Mutating a minibinder against inosine-5'-monophosphate dehydrogenase

The target is inosine-5'-monophosphate dehydrogenase from Actinomycetota, possibly a single domain of it.

Target sequence: MKIAQLITGKVPITIAADSTILELAAILHNHAIGALVVSNDGRNIEGIVSERDVVRAMPEHFSKFSNLHVRDVMTVDVVTATPDTSIDELMAIMTGRRIRHIPIVDGDGLLISIVSIGDIVKSKISELDDERQSLIGYINQ

Starting binder sequence: SAAIERDLERRFRRAEREARAAETAGEIDQIRKDKSRLLLNLRGGGRISERVLRKFWQRVLALLDMAEEAEAAE

Co-folded model of the target and the binder:
């Protein structure tokens, strides 16, 4: 199954690199998401930042908490995927590289979506459940 | 204040017991998220000092470590 089947067509909310960590935390909470793509224009990816990145960065930044910006804690070397990437490939990347979120980009490298490991797990569970139900239906014929 | 710090101590002890009893990594991580949010809200609202934030942030990190170890085991 391809990632294209999970994409809603809505470009995800992003955050500017100069935004504060408090602004980041508010967005993550209000949208119930674990990570944001960092972008100045909503399409070109400058980085990715997760709630856990903030948590782990705090010991280095307690004294400047109110002045801490997204660029101070974000990951710049962003692993991306395309809509043609299979779910199994993406799962392997996430587990092998220990990443919980991957931006999806078009042929020009512009942001189309973001996929979490939770999204992948839900899709895989649904696929296995469909297979189980089909087998049950076949057996009961 | 001292009252808030004592309340935080009670809340963190409860969270740590619940995390040890949790059945899934997701349950542990939710407990951790709730505690990090509590501290950031209190700090942002001026209700706790940097010293108190530092003190309890170590326990937030320990909960996150627990969640990540549980994830690796799943």
């Amino acid at each position: 199954m391809k990632i294209a089947q999970l994409i809603t067509g809505k470009v995800p909310i992003t955050i500017a690199a100069d935004s504060t960590i408090l602004e980041l935390a508010a967005i993550l909470h209000n949208h119930a998401i674990g990570a944001l793509v960092v972008s100045n224009d909503g399409r070109n990816i400058e980085g990715i930042v997760s709630e856990r990145d903030v948590v782990r960065a705090m010991p280095e930044h307690f004294s400047k908490f109110s002045n801490l910006h997204v660029r101070d804690v974000m990951t710049v070397d962003v692993v991306t995927a395309t809509p043609d990437t299979s779910i199994d490939e993406l799962m392997a990347i996430m587990t092998g590289r220990r990443i919980r979120h991957i931006p999806i980009v078009d042929g020009d490298g512009l942001l189309i979506s973001i996929v979490s490991i939770g999204d992948i797990v839900k899709s895989k569970i649904s696929e296995l459940d469909d297979e189980r139900q089909s087998l049950i239906g076949y057996i009961n014929q | 204040s001292a009252a808030i710090e004592r309340d935080l101590e009670r809340r963190f002890r409860r969270a740590e017991r619940e995390a040890r009893a949790a059945e899934t990594a997701g349950e542990i991580d939710q407990i951790r998220k709730d505690k990090s949010r509590l501290l950031l809200n209190l700090r942002g609202g001026g209700r706790i000092s940097e010293r108190v934030l530092r003190k309890f942030w170590q326990r937030v990190l320990a909960l996150l470590d627990m969640a990540e170890e549980a994830e690796a085991a799943e």

Every structure and binding outcome described here is a computed prediction, not a measurement.

Taken on its own, E50R appears in the prediction to disfavor binding strongly compared with the starting design, our first template. In helix 3 of the binder, E50 rests against the target's loop residues F62 and S63. Arginine reverses the charge and lengthens the side chain, and the mutant cannot be placed reliably on the target. E50 has no salt bridge to lose, so the contacts do not explain so large a drop. The template stays as it is.

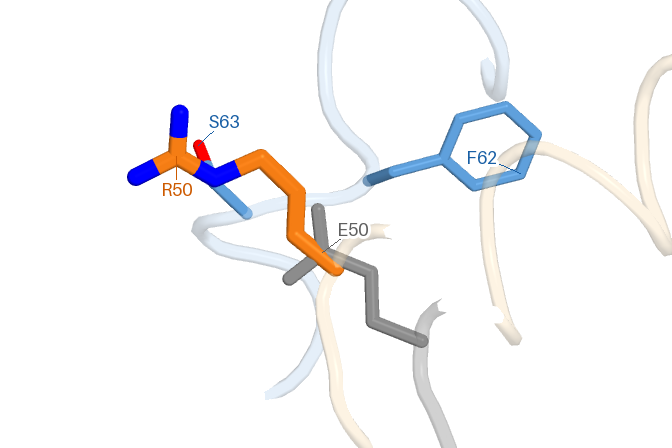
E50R laid onto the template's pose, with the old side chain in gray, the new one in orange and target residues F62 and S63 in blue. Throughout, dashed lines are the polar contacts of just the one model drawn; a bond that most other predictions lack is treated as absent in the text.

Applied to this binder, N41F is predicted to be highly detrimental to binding. N41, in the binder's helix 2, makes no consistent contact with the target, yet with phenylalanine there no dependable binding mode emerges. Perhaps a large ring does not fit where a small amide does. The mutation is dropped.

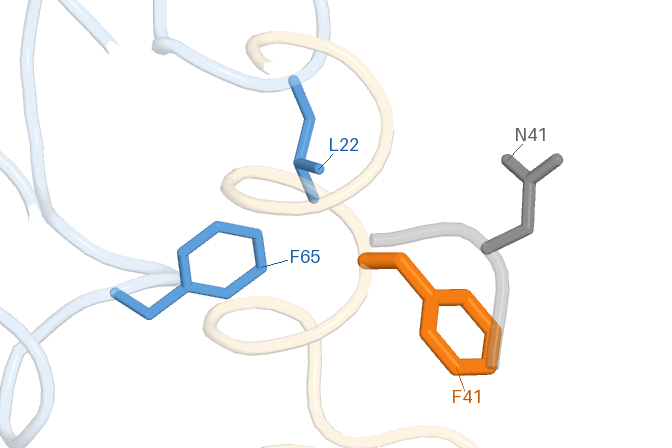
N41F laid onto the template's pose, with target residues L22 and F65.

Under R37Y/N41F, predicted affinity for the target goes down sharply. The binder's R37, also in helix 2, lies against target H29 and hydrogen-bonds to it, whereas the mutant has no convincing placement. Since N41F does comparable damage alone, this pair tells us little about tyrosine at position 37. The template is unchanged.

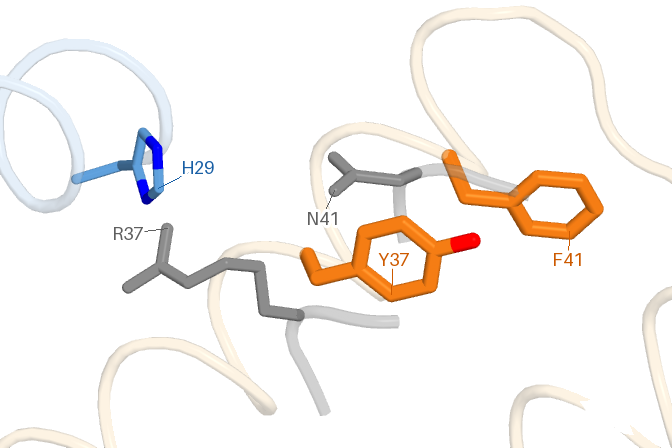
R37Y/N41F, shown with target residue H29.

The W57F mutant's modelled affinity seems far lower than the template's. From binder helix 3, W57 nestles among target V55, M58, P59 and F62 and hydrogen-bonds to the backbone of V55. Phenylalanine is still aromatic, but it is smaller and lacks the indole NH, and the complex becomes uncertain. The site probably needs tryptophan's breadth, its hydrogen bond, or both, and W57 stays.

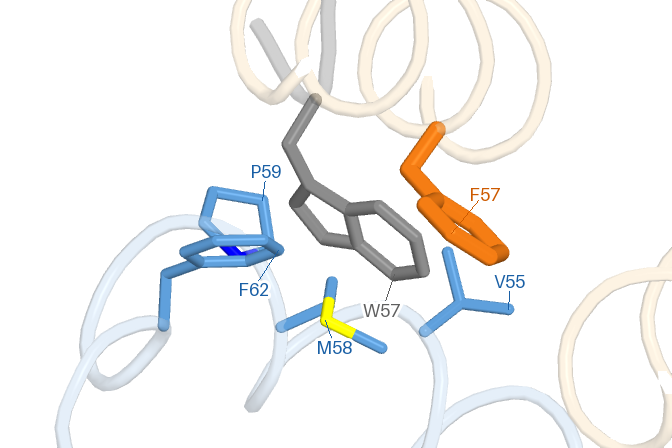
W57F, shown with target residues V55, M58, P59 and F62.

Taken as a pair, R37Y/L40I is computed to disfavor binding heavily. In the template's helix 2, R37 engages target H29 and L40 leans on target F65. The mutant exchanges a flexible cation for an aromatic ring and moves the branch of side chain 40 closer to the backbone. Its position on the target is too doubtful to reveal new contacts, so neither mutation can be singled out. The template stands.

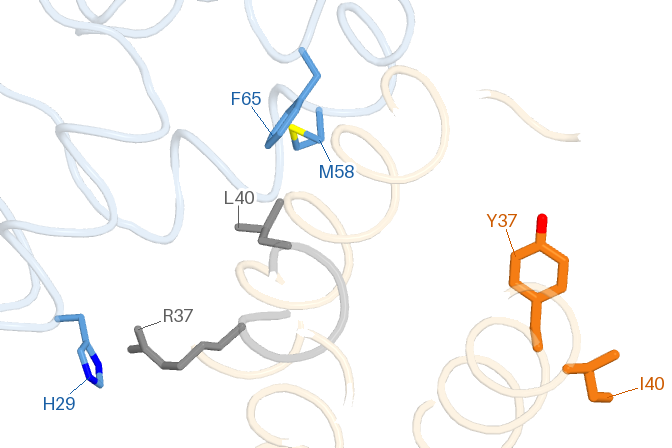
R37Y/L40I laid onto the template's pose, with target residues H29, M58 and F65.

Applied to the same template, S36A/R37Y is predicted to be beneficial for binding. In binder helix 2, S36 gives up its hydrogen bond to target E51, and the alanine only grazes E51 and V55. Position 37 loses its hydrogen bond to target H29, but the tyrosine spreads across A25, A26 and H29 on a target helix. Alanines leave a shallow, nonpolar surface that plausibly suits a flat ring, and alanine at binder position 36 may steady helix 2. This comparison cannot divide the credit. Both mutations are carried forward as the new template.

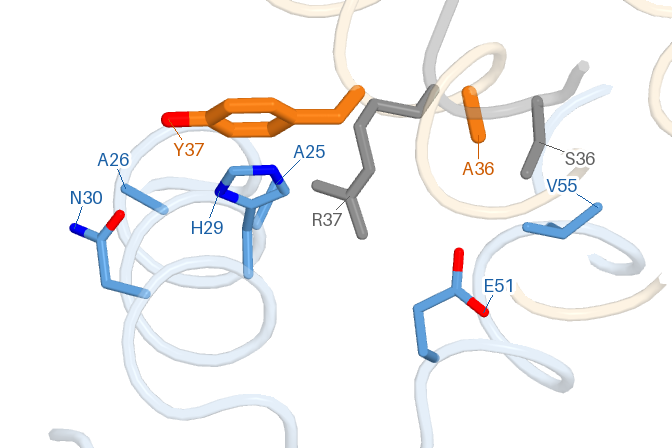
S36A/R37Y, shown with target residues A25, A26, H29, N30, E51 and V55.

Under N41F, now in the new template, expected affinity falls steeply. The binder's N41 just brushes target L22 here, and with phenylalanine the binder again finds no well-defined seat. The repeat suggests that a hydrophobic neighbor does not guarantee room for a large hydrophobic side chain. N41 is retained.

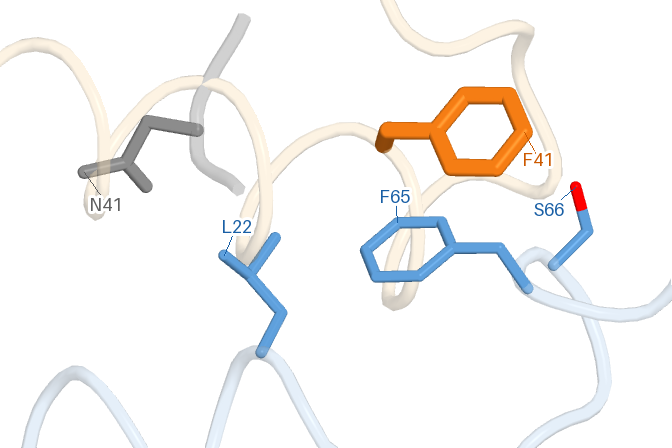
N41F laid onto the current template's pose, with target residues L22, F65 and S66.

Compared with the template, the R32F/Y37E mutant seemingly has lower predicted affinity. In binder helix 2, R32 forms a salt bridge with target E51 while sitting near the like charge of target R52. Phenylalanine replaces both the attraction and the repulsion with packing against target R52 and V55. Glutamate at 37 hardly reaches target H29 and leaves A25 and A26 uncovered. Elsewhere, binder K33 settles against target E51, but binder E50 parts from target S63 and binder E68 loses its salt bridge to target R52. Either mutation could be responsible, and neither is kept.

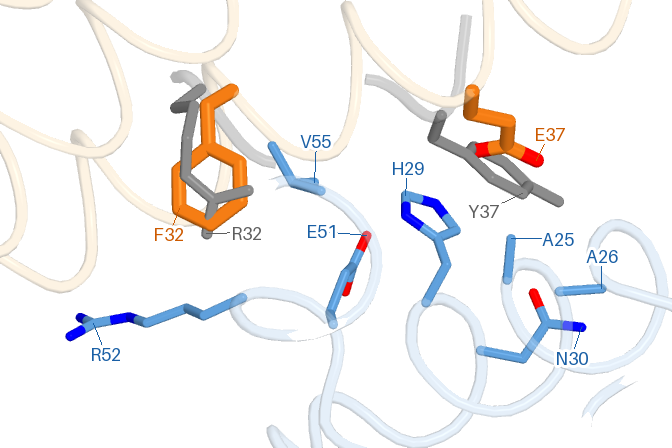
R32F/Y37E, shown with target residues A25, A26, H29, N30, E51, R52 and V55.

Taken together, the mutations K33P/E71K appear to disfavor predicted binding severely. The binder's K33 only skims target E51, while its E71, in helix 3, forms salt bridges with target R52 and R100. The mutant yields no trustworthy complex. Proline lacks a backbone NH and may break helix 2, and lysine would face target arginines with a like charge, so there are two plausible causes. The template does not change.

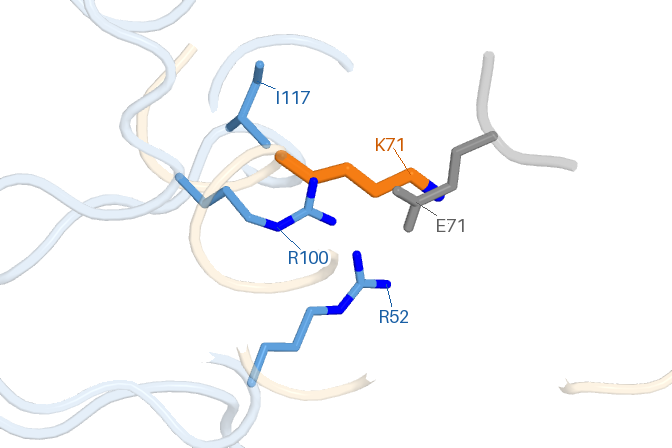
E71K from the K33P/E71K mutant, laid onto the template's pose, with target residues R52, R100 and I117.

In this binder, D29N is predicted to be roughly neutral for binding. D29, in binder helix 2, forms a salt bridge with target R52, which the uncharged asparagine scarcely contacts. That bridge seems dispensable, perhaps because binder E68 and E71 also pair with R52. The template keeps D29.

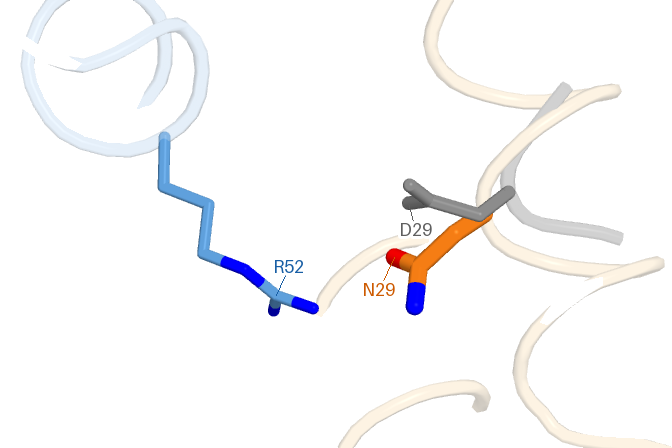
D29N, shown with target residue R52.

Under L40I, computed affinity for the target goes up. Leucine at this helix 2 position lies against target F65. Isoleucine keeps that contact and adds target L22 and A25, while binder K33 comes to rest on target E51. The two side chains are isomers, so the gain probably reflects shape. This mutant becomes the template.

Recall that R37Y/L40I fares very poorly in the starting design. The new template differs from that mutant only by S36A, so the alanine matters greatly in this combination, although its faint contacts do not explain why. The effect of a mutation can depend on its neighbors.

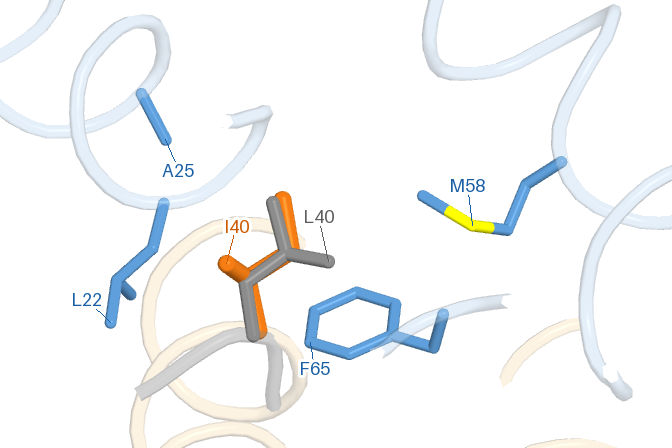
L40I, shown with target residues L22, A25, M58 and F65.

The Y37I mutant's predicted affinity appears much lower than that of the new template. Isoleucine at binder position 37 still meets target A25 and H29 but no longer covers A26, and binder K33 loses its packing on target E51. Hydrophobicity alone seems insufficient here, and the reach of the ring probably counts. Y37 stays.

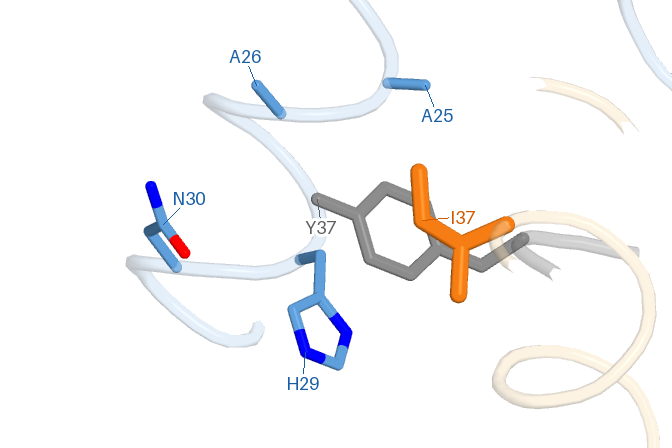
Y37I, shown with target residues A25, A26, H29 and N30.

As a pair, Y37S/R54E is modelled as strongly disfavoring binding. The binder's new serine touches and hydrogen-bonds to target H29 but abandons A25 and A26, and binder K33 again slips off target E51. In binder helix 3, position 54 lies against target F62 whether it is arginine or glutamate. The visible losses point toward position 37, though the charge reversal at 54 may contribute. Both mutations are discarded.

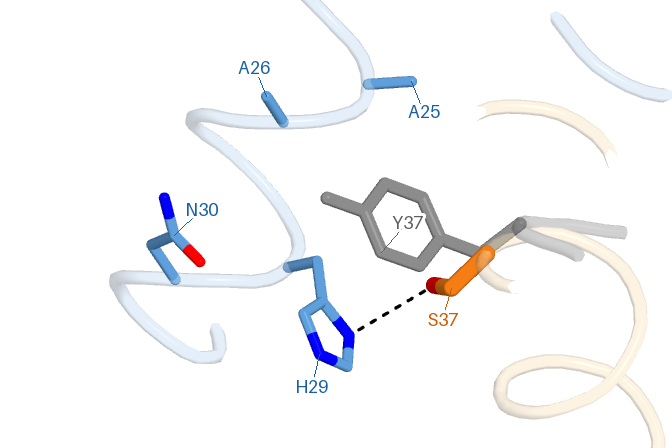
Y37S from the Y37S/R54E mutant, shown with target residues A25, A26, H29 and N30.

Applied to the template, Y37K is expected to be very detrimental to binding. Like the original arginine, lysine lies along target H29 and hydrogen-bonds to it without covering A25 or A26. The loss spreads, as binder I40 lets go of target L22 and A25, and binder K33 of target E51. The tyrosine may therefore help seat this whole stretch of helix 2, and it remains in the template.

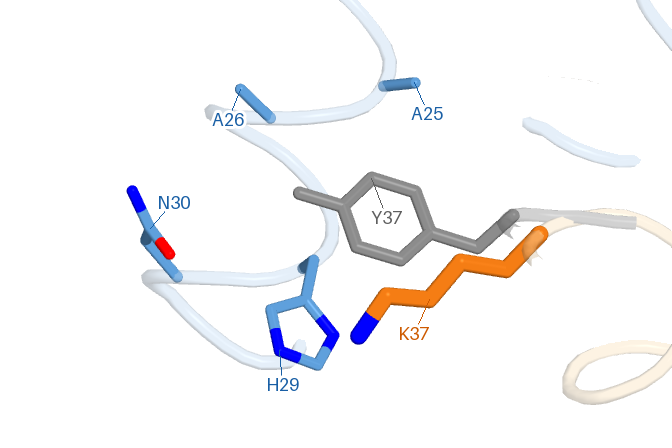
Y37K, shown with target residues A25, A26, H29 and N30.

Under L64V, modelled affinity drops a long way. From binder helix 3, L64 fits against R52, V55 and R56 on a target helix, and with valine no reliable arrangement of the two proteins is found. Valine is shorter and less suited to a helix, so it may leave a gap or weaken helix 3. L64 is kept.

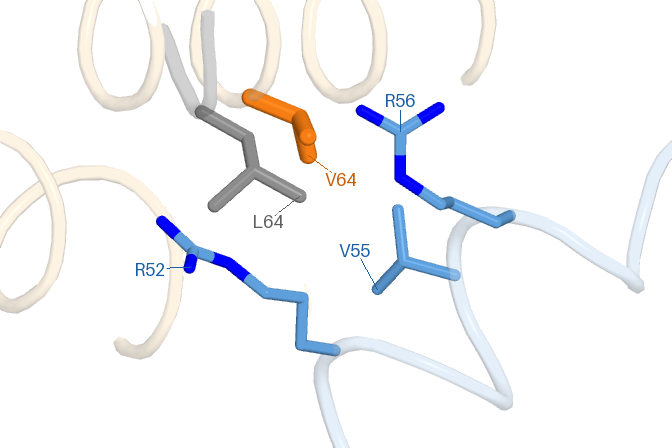
L64V, shown with target residues R52, V55 and R56.

Seemingly, the E71R mutant's computed affinity is about the same as the template's. The salt bridges from binder E71 to target R52 and R100 give way to like charges at close range. Binder D65 also loses its salt bridge to target R56, and binder K33 its packing on target E51. The contacts do not explain why this costs so little, though a residue near the chain's end may adjust easily. This tolerance of a positive charge suggests that proline is the greater problem in K33P/E71K. The template retains E71.

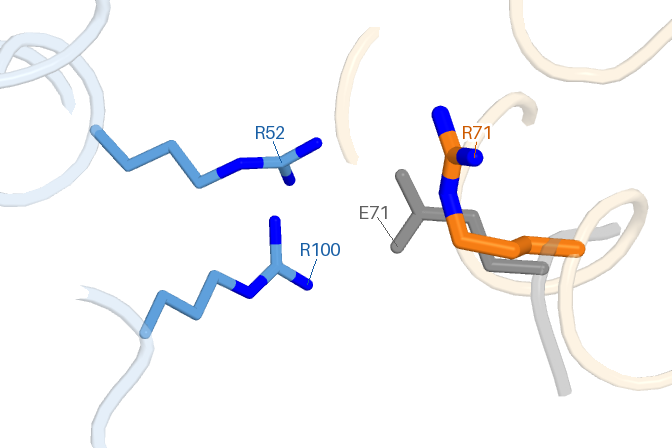
E71R, shown with target residues R52 and R100.

Taken jointly, I40V/W57V is predicted to disfavor binding greatly. Binder I40 covers target L22, A25 and F65, and binder W57 covers target V55, M58, P59 and F62. The valines shrink both side chains and remove the group that hydrogen-bonds to the target's backbone, leaving the binding mode unresolved. Given W57F, losing tryptophan could be enough, but the share of I40V is unknown. Neither is adopted.

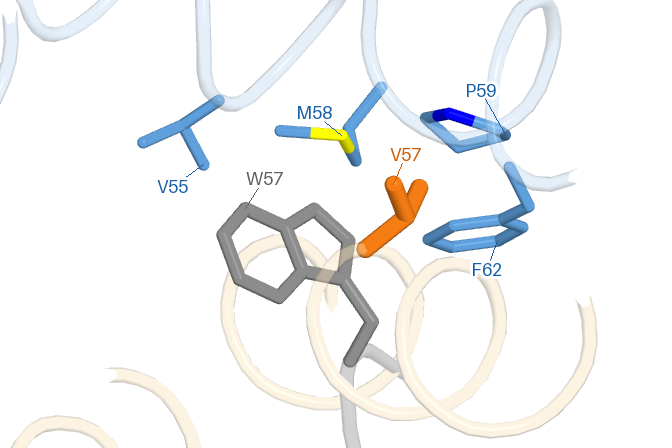
W57V from the I40V/W57V mutant, laid onto the template's pose, with target residues V55, M58, P59 and F62.

The best design overall is S36A/R37Y/L40I, which has a confidently modelled interface and is predicted to bind far better than the starting design.

Final binder sequence: SAAIERDLERRFRRAEREARAAETAGEIDQIRKDKAYLLINLRGGGRISERVLRKFWQRVLALLDMAEEAEAAE

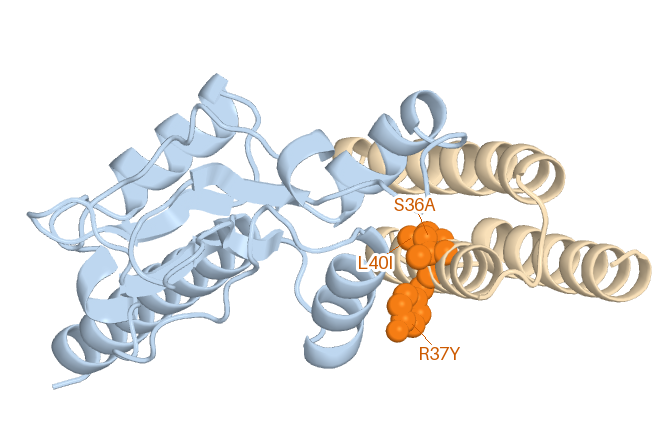
The whole final complex, with the target in pale blue, the binder in pale orange and the side chains changed by S36A/R37Y/L40I as orange spheres.

Against this target, the predictions favor well-shaped nonpolar packing from two binder helices. On helix 3, they favor tryptophan at 57, lying on target V55, M58, P59 and F62 with a hydrogen bond to the backbone, and leucine at 64 against target R52, V55 and R56. On helix 2, they favor tyrosine at 37 across target A25, A26 and H29, and isoleucine at 40 against target L22, A25 and F65, accompanied by alanine at binder position 36. Binder L53 and L61 add further packing but are untested.

Acidic binder residues at 29, 65, 68 and 71 face the target's arginines, although the salt bridges from 29 or 71 can be given up at little predicted cost. In the binder, the predictions argue against smaller side chains at 57 and 64, against trading the ring at 37 for an aliphatic side chain or a hydrogen bond to target H29, and against phenylalanine at 41, arginine at 50 and, probably, proline within helix 2.